# An Antibody Fv on Deinococcus DnaA: A Walk Through the Interface

The target is the chromosomal replication initiator protein DnaA from Deinococcus.

Target sequence: MTAQHDEPSALRALWEALPSVEARAGCPLTLSAQLRPGGTITAEVIMPDAHYSFDRAMTISAALQDAVRPFGVDLDVEVDSDMARPPFTQG

Starting antibody, heavy chain (HC) then light chain (LC), each numbered sequentially: VH: EVQLVQSGAEVKKPGSSVKVSCKASGYTFTEYGMHWVRQAPGQSLEWIGYIAPESGNTDYNQKFKNRATLTVDNPTNTAYMELSSLRSEDTAFYYCVNHNRYIPYWGQGTLVTVSS VL: DIQLTQSPSTLSASVGDRVTITCRASESFGPSSRNRFTWFQQKPGKAPKLLMYAASILQSGVPSRFSGSGSGTEFTLTISSLQPDDFATYYCQQRRNFKLSFGQGTKVEVK

Here is the predicted structure of the unmutated complex.
Amino acid sequence: MTAQHDEPSALRALWEALPSVEARAGCPLTLSAQLRPGGTITAEVIMPDAHYSFDRAMTISAALQDAVRPFGVDLDVEVDSDMARPPFTQG
Amino acid sequence: EVQLVQSGAEVKKPGSSVKVSCKASGYTFTEYGMHWVRQAPGQSLEWIGYIAPESGNTDYNQKFKNRATLTVDNPTNTAYMELSSLRSEDTAFYYCVNHNRYIPYWGQGTLVTVSS
Amino acid sequence: DIQLTQSPSTLSASVGDRVTITCRASESFGPSSRNRFTWFQQKPGKAPKLLMYAASILQSGVPSRFSGSGSGTEFTLTISSLQPDDFATYYCQQRRNFKLSFGQGTKVEVK
């Protein structure tokens, strides 16, 4: 069933994984994803700043990579916060 | 206020190792990744790798993957970069960088000199 | 991985000149790639100093003669009227997928 590079199915799988990734993260996530020329999917996930940590961002990224892996498509994913908190001041 | 305070300058012989420390304050240490960057005299900046403090997960620039080791000691808010099999071209300023979402904060730099 | 290419590599200018530095990324990463883009200033023997983050937001204490713009693959730093304190090397930097990429630098020197 799966083609060697099945970008439409990979994109669909990415969106289908989002509810389970949200459940594990314990917060709503906003996903933006698109297929680039050359066959790479780029994705951005925004999470509430209050839930953000570097380890949580990496965990979310890994879960999305796992969802896409069966379709042989490269996934470039970035996980950031919605920046509700003010930035730090360096003294 | 965020501060990243690095250990002092080092002079090393070829073939040896160096371990640079970076003590963080002014933020929750485990919330943000720590990057390491170097700059040889008169050259541009070069990314070495990062570490996620809570899990200890790392990733490295391929150039350094076999020689660099990034670790943390969370109770002391301290990150470490160890570089082994030193060569003269490893002479550089080494910086720890907290990349807080969109804002990088830099340590003061540590000069490592590798010479016979 | 993103390659960042700055132009020019060296720029000779006089006090009062308008200075423009360009940084081009090998590809664009998602709709918020500008949020992960920064500019640094570095003087000899000193650590890099943050000028701007999110492509156009000035860091506290940075003079308003500095401005930034851009999105996608092309970003520009402008100094509207060069001052003696501005002779330095400027670097662009972008974070993507937990990795940092740096431009090769643009040296702004006295004409």
């Amino acid at each position: 069933m799966t083609a060697q590079h099945d970008e439409p199915s990979a994109l669909r799988a990415l969106w289908e994984a989002l509810p389970s990734v949200e459940a594990r993260a314990g917060c709503p996530l906003t996903l933006s994803a698109q297929l680039r020329p050359g066959g790479t999917i780029t994705a951005e996930v925004i999470m509430p700043d209050a839930h953000y940590s570097f380890d949580r961002a990496m965990t979310i990224s890994a879960a999305l990579q796992d969802a896409v892996r069966p379709f042989g498509v490269d996934l470039d994913v970035e996980v950031d916060s919605d920046m509700a908190r003010p930035p730090f001041t360096q003294g | 206020e965020v501060q990243l305070v690095q250990s002092g300058a080092e002079v090393k012989k070829p073939g040896s190792s160096v371990k640079v420390s970076c003590k963080a304050s002014g933020y929750t240490f485990t919330e943000y990744g720590m990057h390491w960057v170097r700059q040889a005299p008169g050259q541009s900046l070069e990314w070495i790798g990062y570490i996620a403090p809570e899990s200890g997960n790392t990733d490295y620039n391929q150039k350094f993957k076999n020689r660099a080791t990034l670790t943390v000691d969370n109770p002391t808010n301290t990150a470490y970069m160890e570089l082994s099999s030193l060569r003269s071209e490893d002479t550089a300023f080494y910086y720890c960088v907290n990349h807080n979402r969109y804002i990088p904060y830099w340590g003061q730099g540590t000069l490592v000199t590798v010479s016979s | 991985d993103i390659q960042l290419t700055q132009s020019p590599s060296t720029l000779s200018a006089s006090v009062g000149d308008r200075v423009t530095i360009t940084c081009r990324a090998s590809e664009s990463f998602g709709p918020s790639s500008r949020n992960r883009f920064t500019w640094f200033q570095q003087k000899p023997g000193k650590a890099p100093k943050l000028l701007m983050y999110a492509a156009s937001i000035l860091q506290s204490g940075v003079p308003s003669r500095f401005s930034g713009s851009g999105s996608g693959t092309e970003f520009t730093l402008t100094i509207s009227s060069l001052q003696p304190d501005d002779f330095a090397t400027y670097y662009c930097q972008q974070r993507r997928n937990f990795k940092l990429s740096f431009g090769q630098g643009t040296k702004v020197e006295v004409k």

Every structure and binding effect described here is computed, not measured.

## CDR-H3, CDR-H1 and the light-chain loops

The first step makes the change HC Y102F in CDR-H3. Predicted affinity is essentially unchanged, so the starting design remains the incumbent. Y102 packs on the target's M83, while F102 packs on its neighbor A84. The change removes only a hydroxyl and keeps the aromatic ring, which probably explains why so little happens.

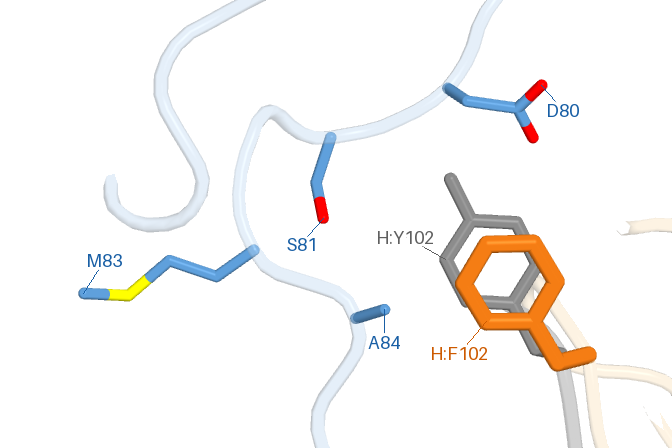
HC Y102F near target residues D80, S81, M83 and A84, with the old side chain in gray, the new one in orange and the target in blue. Dashes in these pictures mark polar contacts in a single prediction; the text follows the consensus of the predictions, so the two can differ.

The second step pairs a CDR-H1 change with a CDR-L1 change: HC E31K/LC S28N. Together they are predicted to stabilize the complex, and the pair becomes the new incumbent. E31 offers the target only a backbone-to-backbone hydrogen bond with F54. K31 keeps that bond, while its side chain hydrogen-bonds to the backbone of target D49 and Y52 and packs on Y52. A positive side chain likely suits the neighborhood of acidic D49 better than a negative one. LC residue 28 scarcely meets the target's R36 before or after, and LC F29 loses its packing on target D76, V77 and E78. The two changes were not separated, so neither can claim the gain.

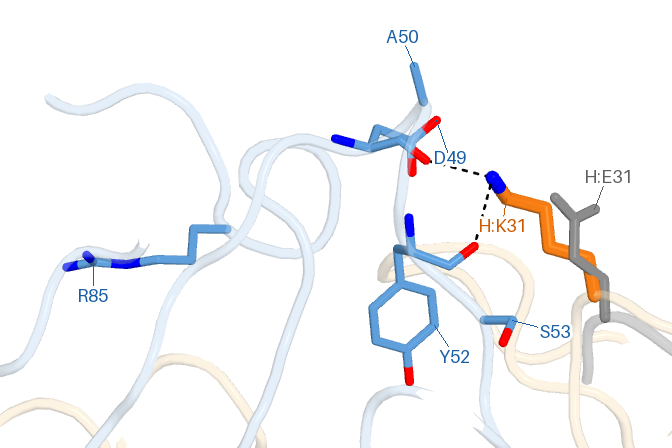
HC E31K beside target residues D49, Y52 and S53, with A50 and R85 also drawn.

Next come HC P53N in CDR-H2 and LC R95S in CDR-L3, made together. This pair is predicted to destabilize the complex, and the incumbent stays. HC residue 53 only grazes the target's D55 in either form. LC R95 forms a salt bridge with target D80, whereas S95 has no lasting contact. The loss of a positive charge facing an acid is a plausible reason, although the binder also settles into a shifted pose and the changes were tested only as a pair. In that pose, HC V2, Y27 and Y32 gain packing on target F88, but Y32 leaves Y52.

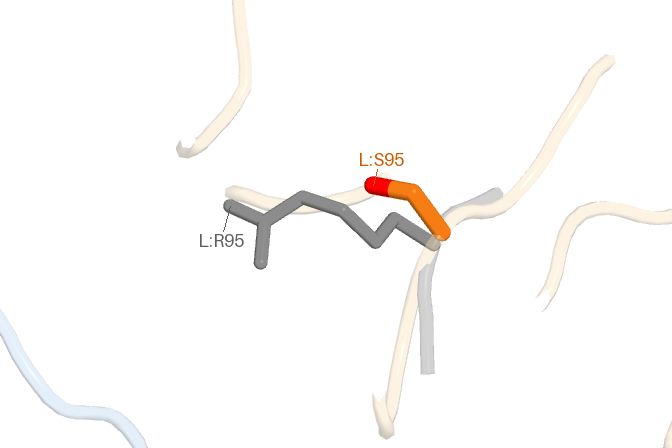
LC R95S, with the old binder laid onto the new pose and no target residue close enough to be drawn.

The fourth step combines HC Y50V in CDR-H2 with LC N97I in CDR-L3. Predicted affinity barely moves, and the incumbent is kept. Y50 packs on the target's F54 and M58; the smaller V50 reaches only F54, though HC N57 now packs on M58. LC I97 keeps the backbone hydrogen bond to target E78 and adds packing on D76. The preserved contacts may balance the lost ones, but a pair cannot show what each change does alone.

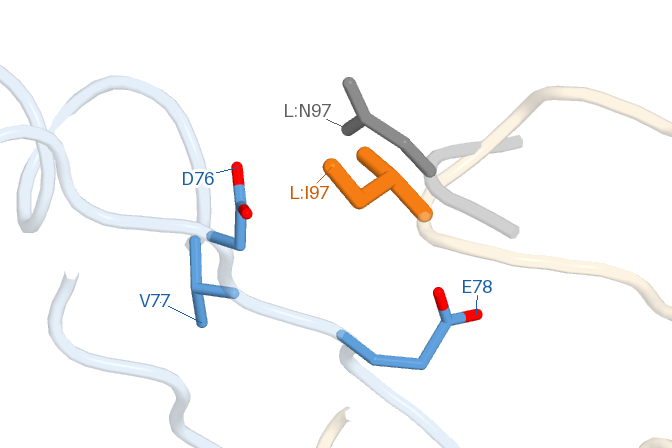
LC N97I beside target residues D76, V77 and E78.

HC Y32S, in CDR-H1, is tried alone. It is predicted to destabilize the complex and is not carried forward. Y32 packs on the target's Y52; S32 is too short to do so and only brushes F54. LC F29 gains packing on target T42, which evidently does not make up the difference. Losing a large aromatic surface is the likely cause.

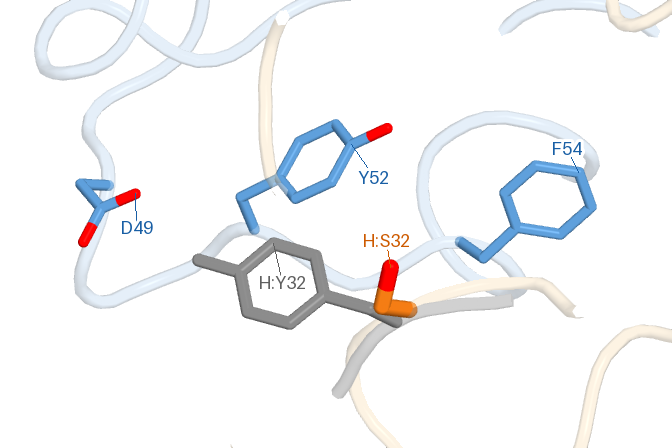
HC Y32S near target residues D49, Y52 and F54.

## CDR-H3 along the target's D80–Q90 stretch

Two CDR-H3 changes are now made together: HC R101K/P104D. Predicted affinity increases, giving a new incumbent. R101 has a salt bridge with target D49 and packs on M83. K101 instead packs on D80, and its side chain hydrogen-bonds to the backbone of S81 and M83. Residue 104 has no lasting target contact in either form here. Lysine's shorter, still positive side chain may suit this acidic, polar patch, but P104D came with it, so the credit is shared. The light chain pays a price: S32 loses its hydrogen bond to target E44, and R36 loses its salt bridge with E78.

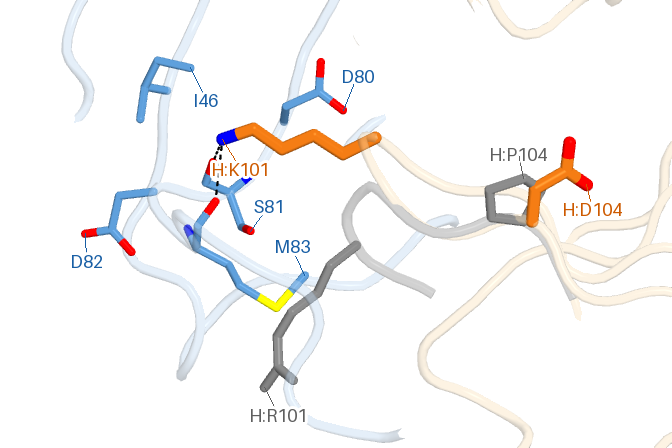
HC R101K/P104D near target residues D80, S81, D82 and M83, with I46 also drawn and the old binder laid onto the new pose.

HC Y105F, also in CDR-H3, leaves predicted affinity about where it was, so the incumbent stands. Tyrosine and phenylalanine both pack on the target's F88, T89 and Q90. The ring appears to do the work, with the hydroxyl adding little.

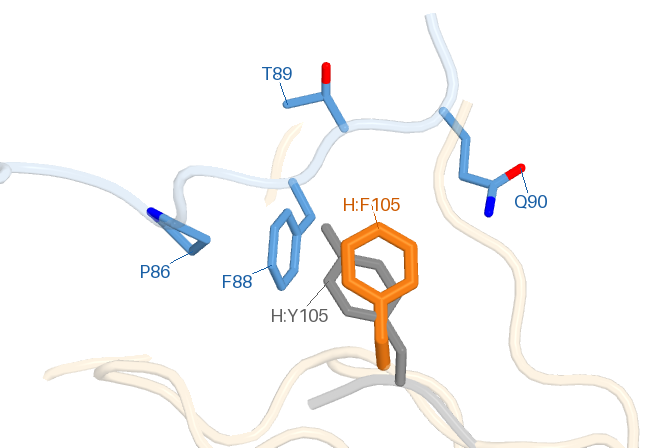
HC Y105F against target residues P86, F88, T89 and Q90.

The following step returns to HC position 102 with Y102S. Again there is no clear predicted change, and the incumbent is retained. In this incumbent Y102 packs on target P86; the side chain of S102 hydrogen-bonds to the backbone of A84 instead. The pose shifts, costing K101 its contacts with D80, S81 and M83, while LC R36 gains salt bridges with D76 and E78. These exchanges may offset one another.

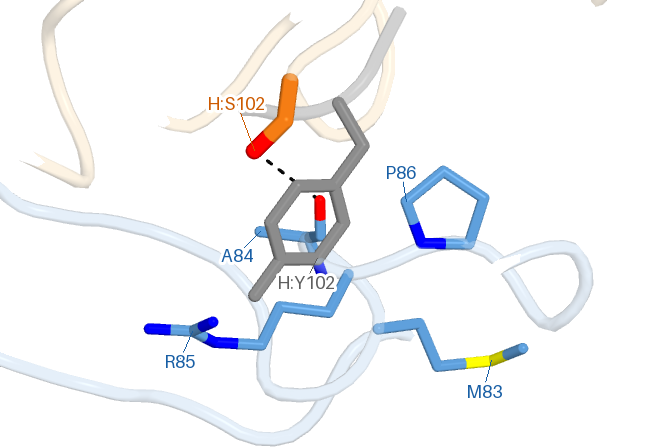
HC Y102S near target residues M83, A84, R85 and P86.

## CDR-H2, CDR-H3 and the light-chain contacts

HC Y50M changes the CDR-H2 tyrosine alone. It is predicted to destabilize the complex and is dropped. The direct contacts do not explain this: M50 still packs on the target's F54 and M58, just as Y50 does. Elsewhere, K101 loses its hydrogen bonds to the backbone of S81 and M83, while LC R36 regains a salt bridge with E78. Since valine was tolerated here alongside LC N97I, lack of an aromatic ring is not a sufficient explanation.

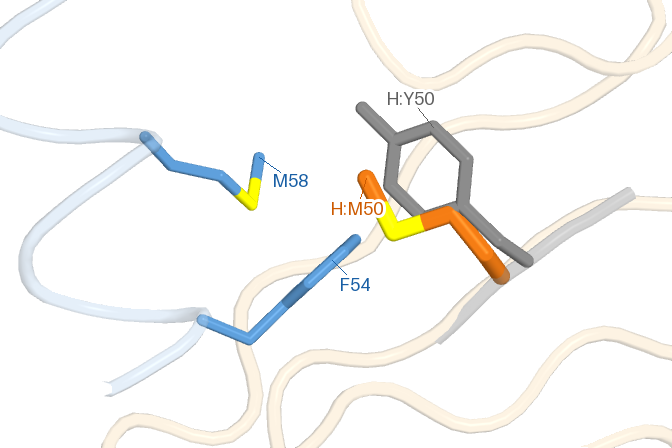
HC Y50M against target residues F54 and M58.

HC G33D in CDR-H1 and LC R36P in CDR-L1 are made together. The predicted destabilization is large, and the incumbent remains. HC D33 gains packing on target F54, which G33 hardly meets. LC R36 has salt bridges with the target's E44 and D80; P36 has no lasting contact. Removing a positive charge from between two acids is the likeliest source of the loss, though the pairing leaves doubt. The pose also moves, and new light-chain contacts, S33 with E44 and R34 with D80, do not rescue it.

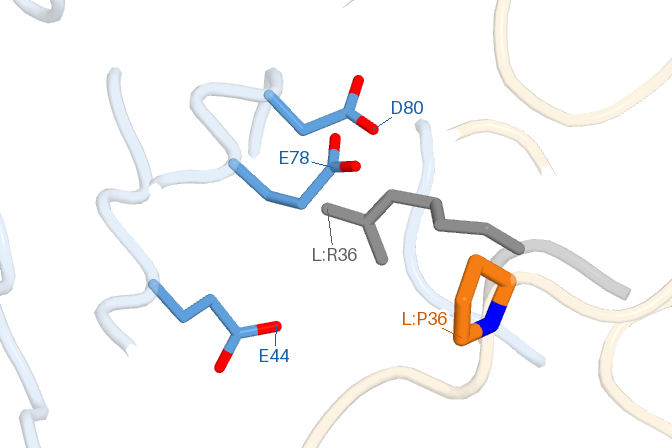
LC R36P near target residues E44, E78 and D80.

The next pair is HC Y102A in CDR-H3 and LC Y53H in the framework. Predicted affinity stays level, and the incumbent is unchanged. Both tyrosines pack on target P86. A102 packs on A84 instead, and H53 has no lasting contact. In the shifted pose, K101 gives up D80, S81 and M83 but gains a salt bridge with D49, and LC R36 gains one with E78. New charge pairing may compensate for the lost packing.

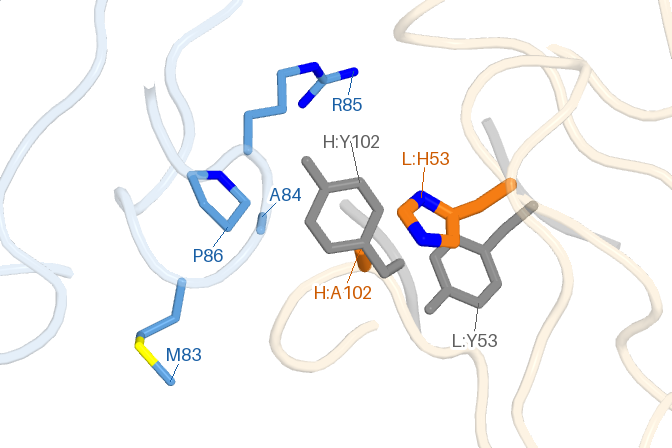
HC Y102A/LC Y53H near target residues M83, A84, R85 and P86.

HC I103R in CDR-H3 joins LC R95H in CDR-L3. Predicted affinity decreases, and the pair is set aside. I103 packs on the target's P86, but R103 finds no steady partner. LC R95 has salt bridges with E78 and D80, while H95 has neither. Histidine is usually mostly uncharged near neutral pH, so it is probably a poorer match for these acids. The shifted pose also loses HC Y32's packing on Y52, and the two changes cannot be judged apart.

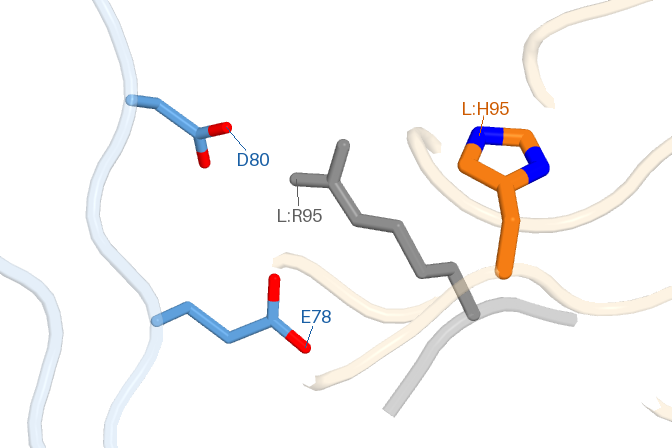
LC R95H beside target residues E78 and D80.

HC N100Y, in CDR-H3, is then combined with LC F98Y, in CDR-L3. The pair is predicted to destabilize the complex, so the incumbent holds. HC residue 100 makes no lasting contact in either form. LC F98 packs on target F54, A57, M58 and S61; Y98 keeps F54 but trades A57 and M58 for E78 and several hydrogen bonds, including one to S61. More hydrogen bonds do not mean a better prediction here, perhaps because the added hydroxyl fits poorly in a largely nonpolar site. K101 also loses its contacts as the pose shifts.

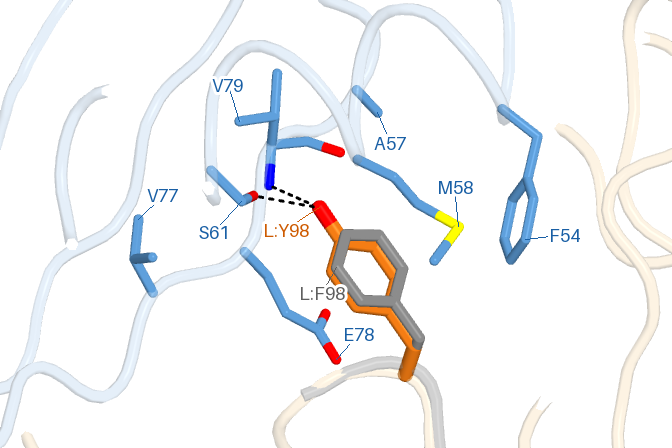
LC F98Y among target residues F54, A57, M58, S61, V77, E78 and V79.

## The base of CDR-H3, CDR-H2 and the chain edges

HC H99S, near the start of CDR-H3, is a single change. It is predicted to stabilize the complex and becomes the new incumbent. H99 has no lasting target contact, whereas S99 packs on F54. Around it, HC N100 and Y102 gain packing on target P87, and D104 gains packing on P86. A smaller side chain may let the loop sit more closely against the target. HC E54 loses a hydrogen bond to S53, a cost the prediction absorbs.

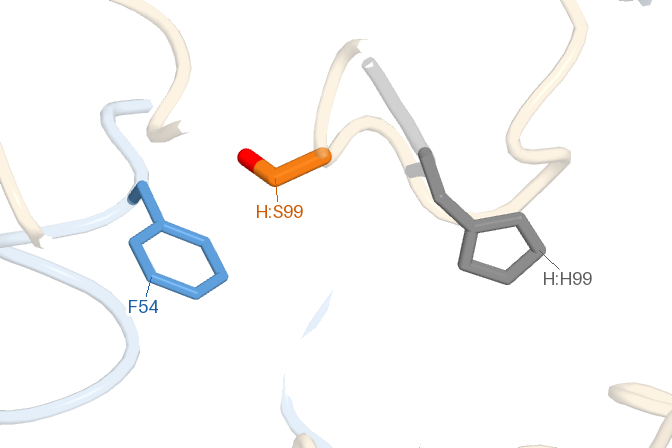
HC H99S beside target residue F54.

HC E54L, in CDR-H2, makes no real difference to predicted affinity, and the incumbent continues. Both residues pack on the target's D55 and hydrogen-bond to it through their own backbone. Leucine removes a negative charge that sits close to D55, yet relieving that apparent clash brings no predicted benefit. The surviving contacts probably matter more.

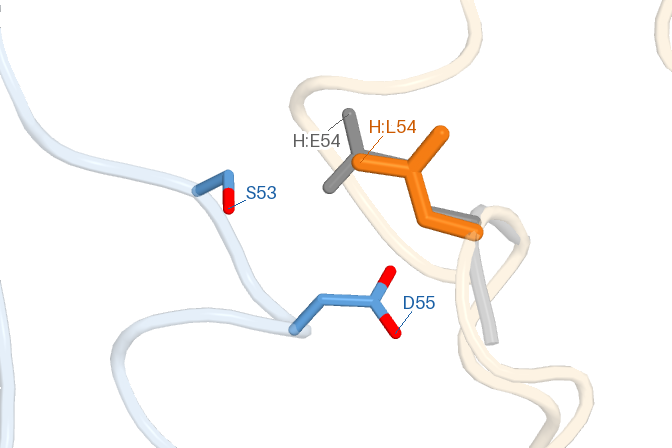
HC E54L near target residues S53 and D55.

HC A52N in CDR-H2 is paired with LC N28Q in CDR-L1. Predicted affinity falls, and neither change is kept. N52 gains contacts, packing on target F54, D55 and M58 and hydrogen-bonding to D55, where A52 packs on F54 alone. However, HC E54 and S55 lose their hydrogen bonds to D55. The bulkier side chain may displace them. LC Q28 adds a backbone hydrogen bond to the target's R36, so the pair again hides the separate effects.

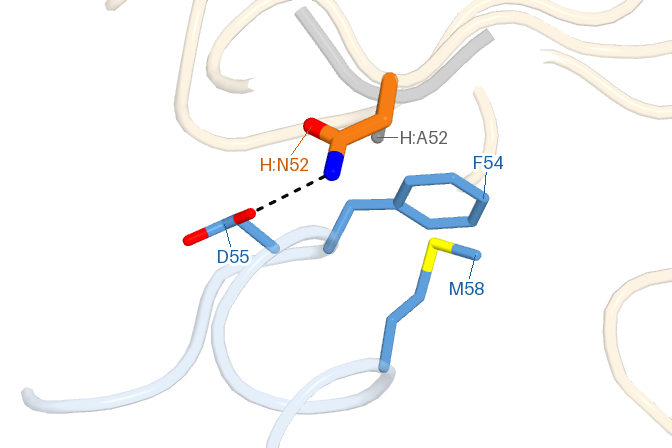
HC A52N near target residues F54, D55 and M58.

HC Y27W in CDR-H1 is made together with LC R95H. This combination is predicted to destabilize the complex, leaving the incumbent in place. Y27 packs on the target's F88, but W27 has no lasting contact. LC H95 again lacks the salt bridges that R95 makes with E78 and D80, a loss of charge pairing that plausibly contributes. K101 also drops its hydrogen bonds to S81 and M83, while HC Y32 gains one to R85.

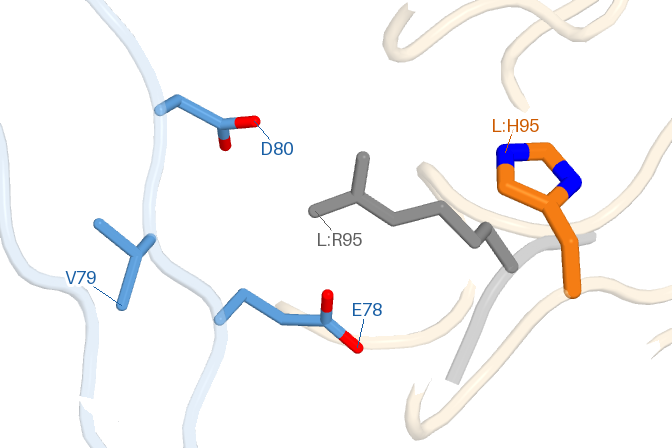
LC R95H near target residues E78, V79 and D80.

The best design overall is therefore the incumbent set by HC H99S, which also carries HC E31K, R101K and P104D and LC S28N. It is predicted to be far more stable in complex than the starting design.

Final antibody, HC then LC: VH: EVQLVQSGAEVKKPGSSVKVSCKASGYTFTKYGMHWVRQAPGQSLEWIGYIAPESGNTDYNQKFKNRATLTVDNPTNTAYMELSSLRSEDTAFYYCVNSNKYIDYWGQGTLVTVSS VL: DIQLTQSPSTLSASVGDRVTITCRASENFGPSSRNRFTWFQQKPGKAPKLLMYAASILQSGVPSRFSGSGSGTEFTLTISSLQPDDFATYYCQQRRNFKLSFGQGTKVEVK

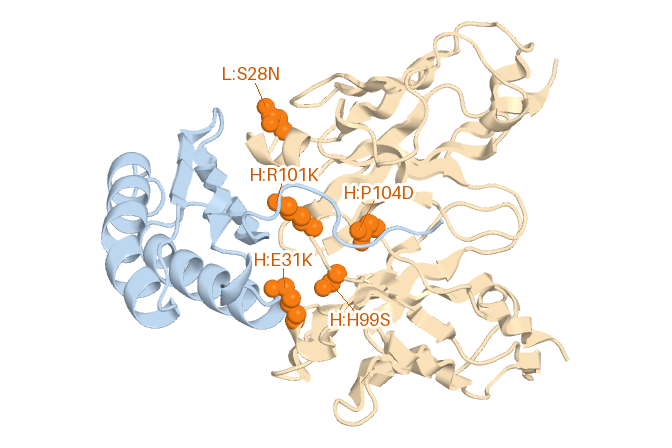
The whole final complex, with the target in pale blue, the binder in pale orange and the side chains that differ from the start as orange spheres.

## What this target wants from a binder

The predictions favor positive charge opposite the target's acids. LC R36 and R95 face E44, E78 and D80, and every pair of changes that removed either arginine fared worse, though neither loss was isolated. LC R96 makes a similar contact with D76 but was never tested. On the heavy chain, lysines at 31 and 101 accompany predicted gains, each with a partner change.

They also favor well-placed nonpolar and aromatic surface. HC Y32 should stay large and aromatic, since serine alone is predicted to hurt. LC F98 fills the site around F54, A57 and M58, and its tyrosine version did worse in a pair. At HC 105 a ring without the hydroxyl suffices. HC 50 is less clear: methionine hurts, while valine was tolerated in a pair. HC 102 is forgiving, accepting phenylalanine, serine and, in a pair, alanine.

Small residues suit HC 99, where serine improves on histidine, and probably HC 52, where asparagine did worse in a pair. What the predictions advise against is stripping the light-chain arginines, shrinking Y32, or counting new contacts as gains without checking what the rest of the interface gives up.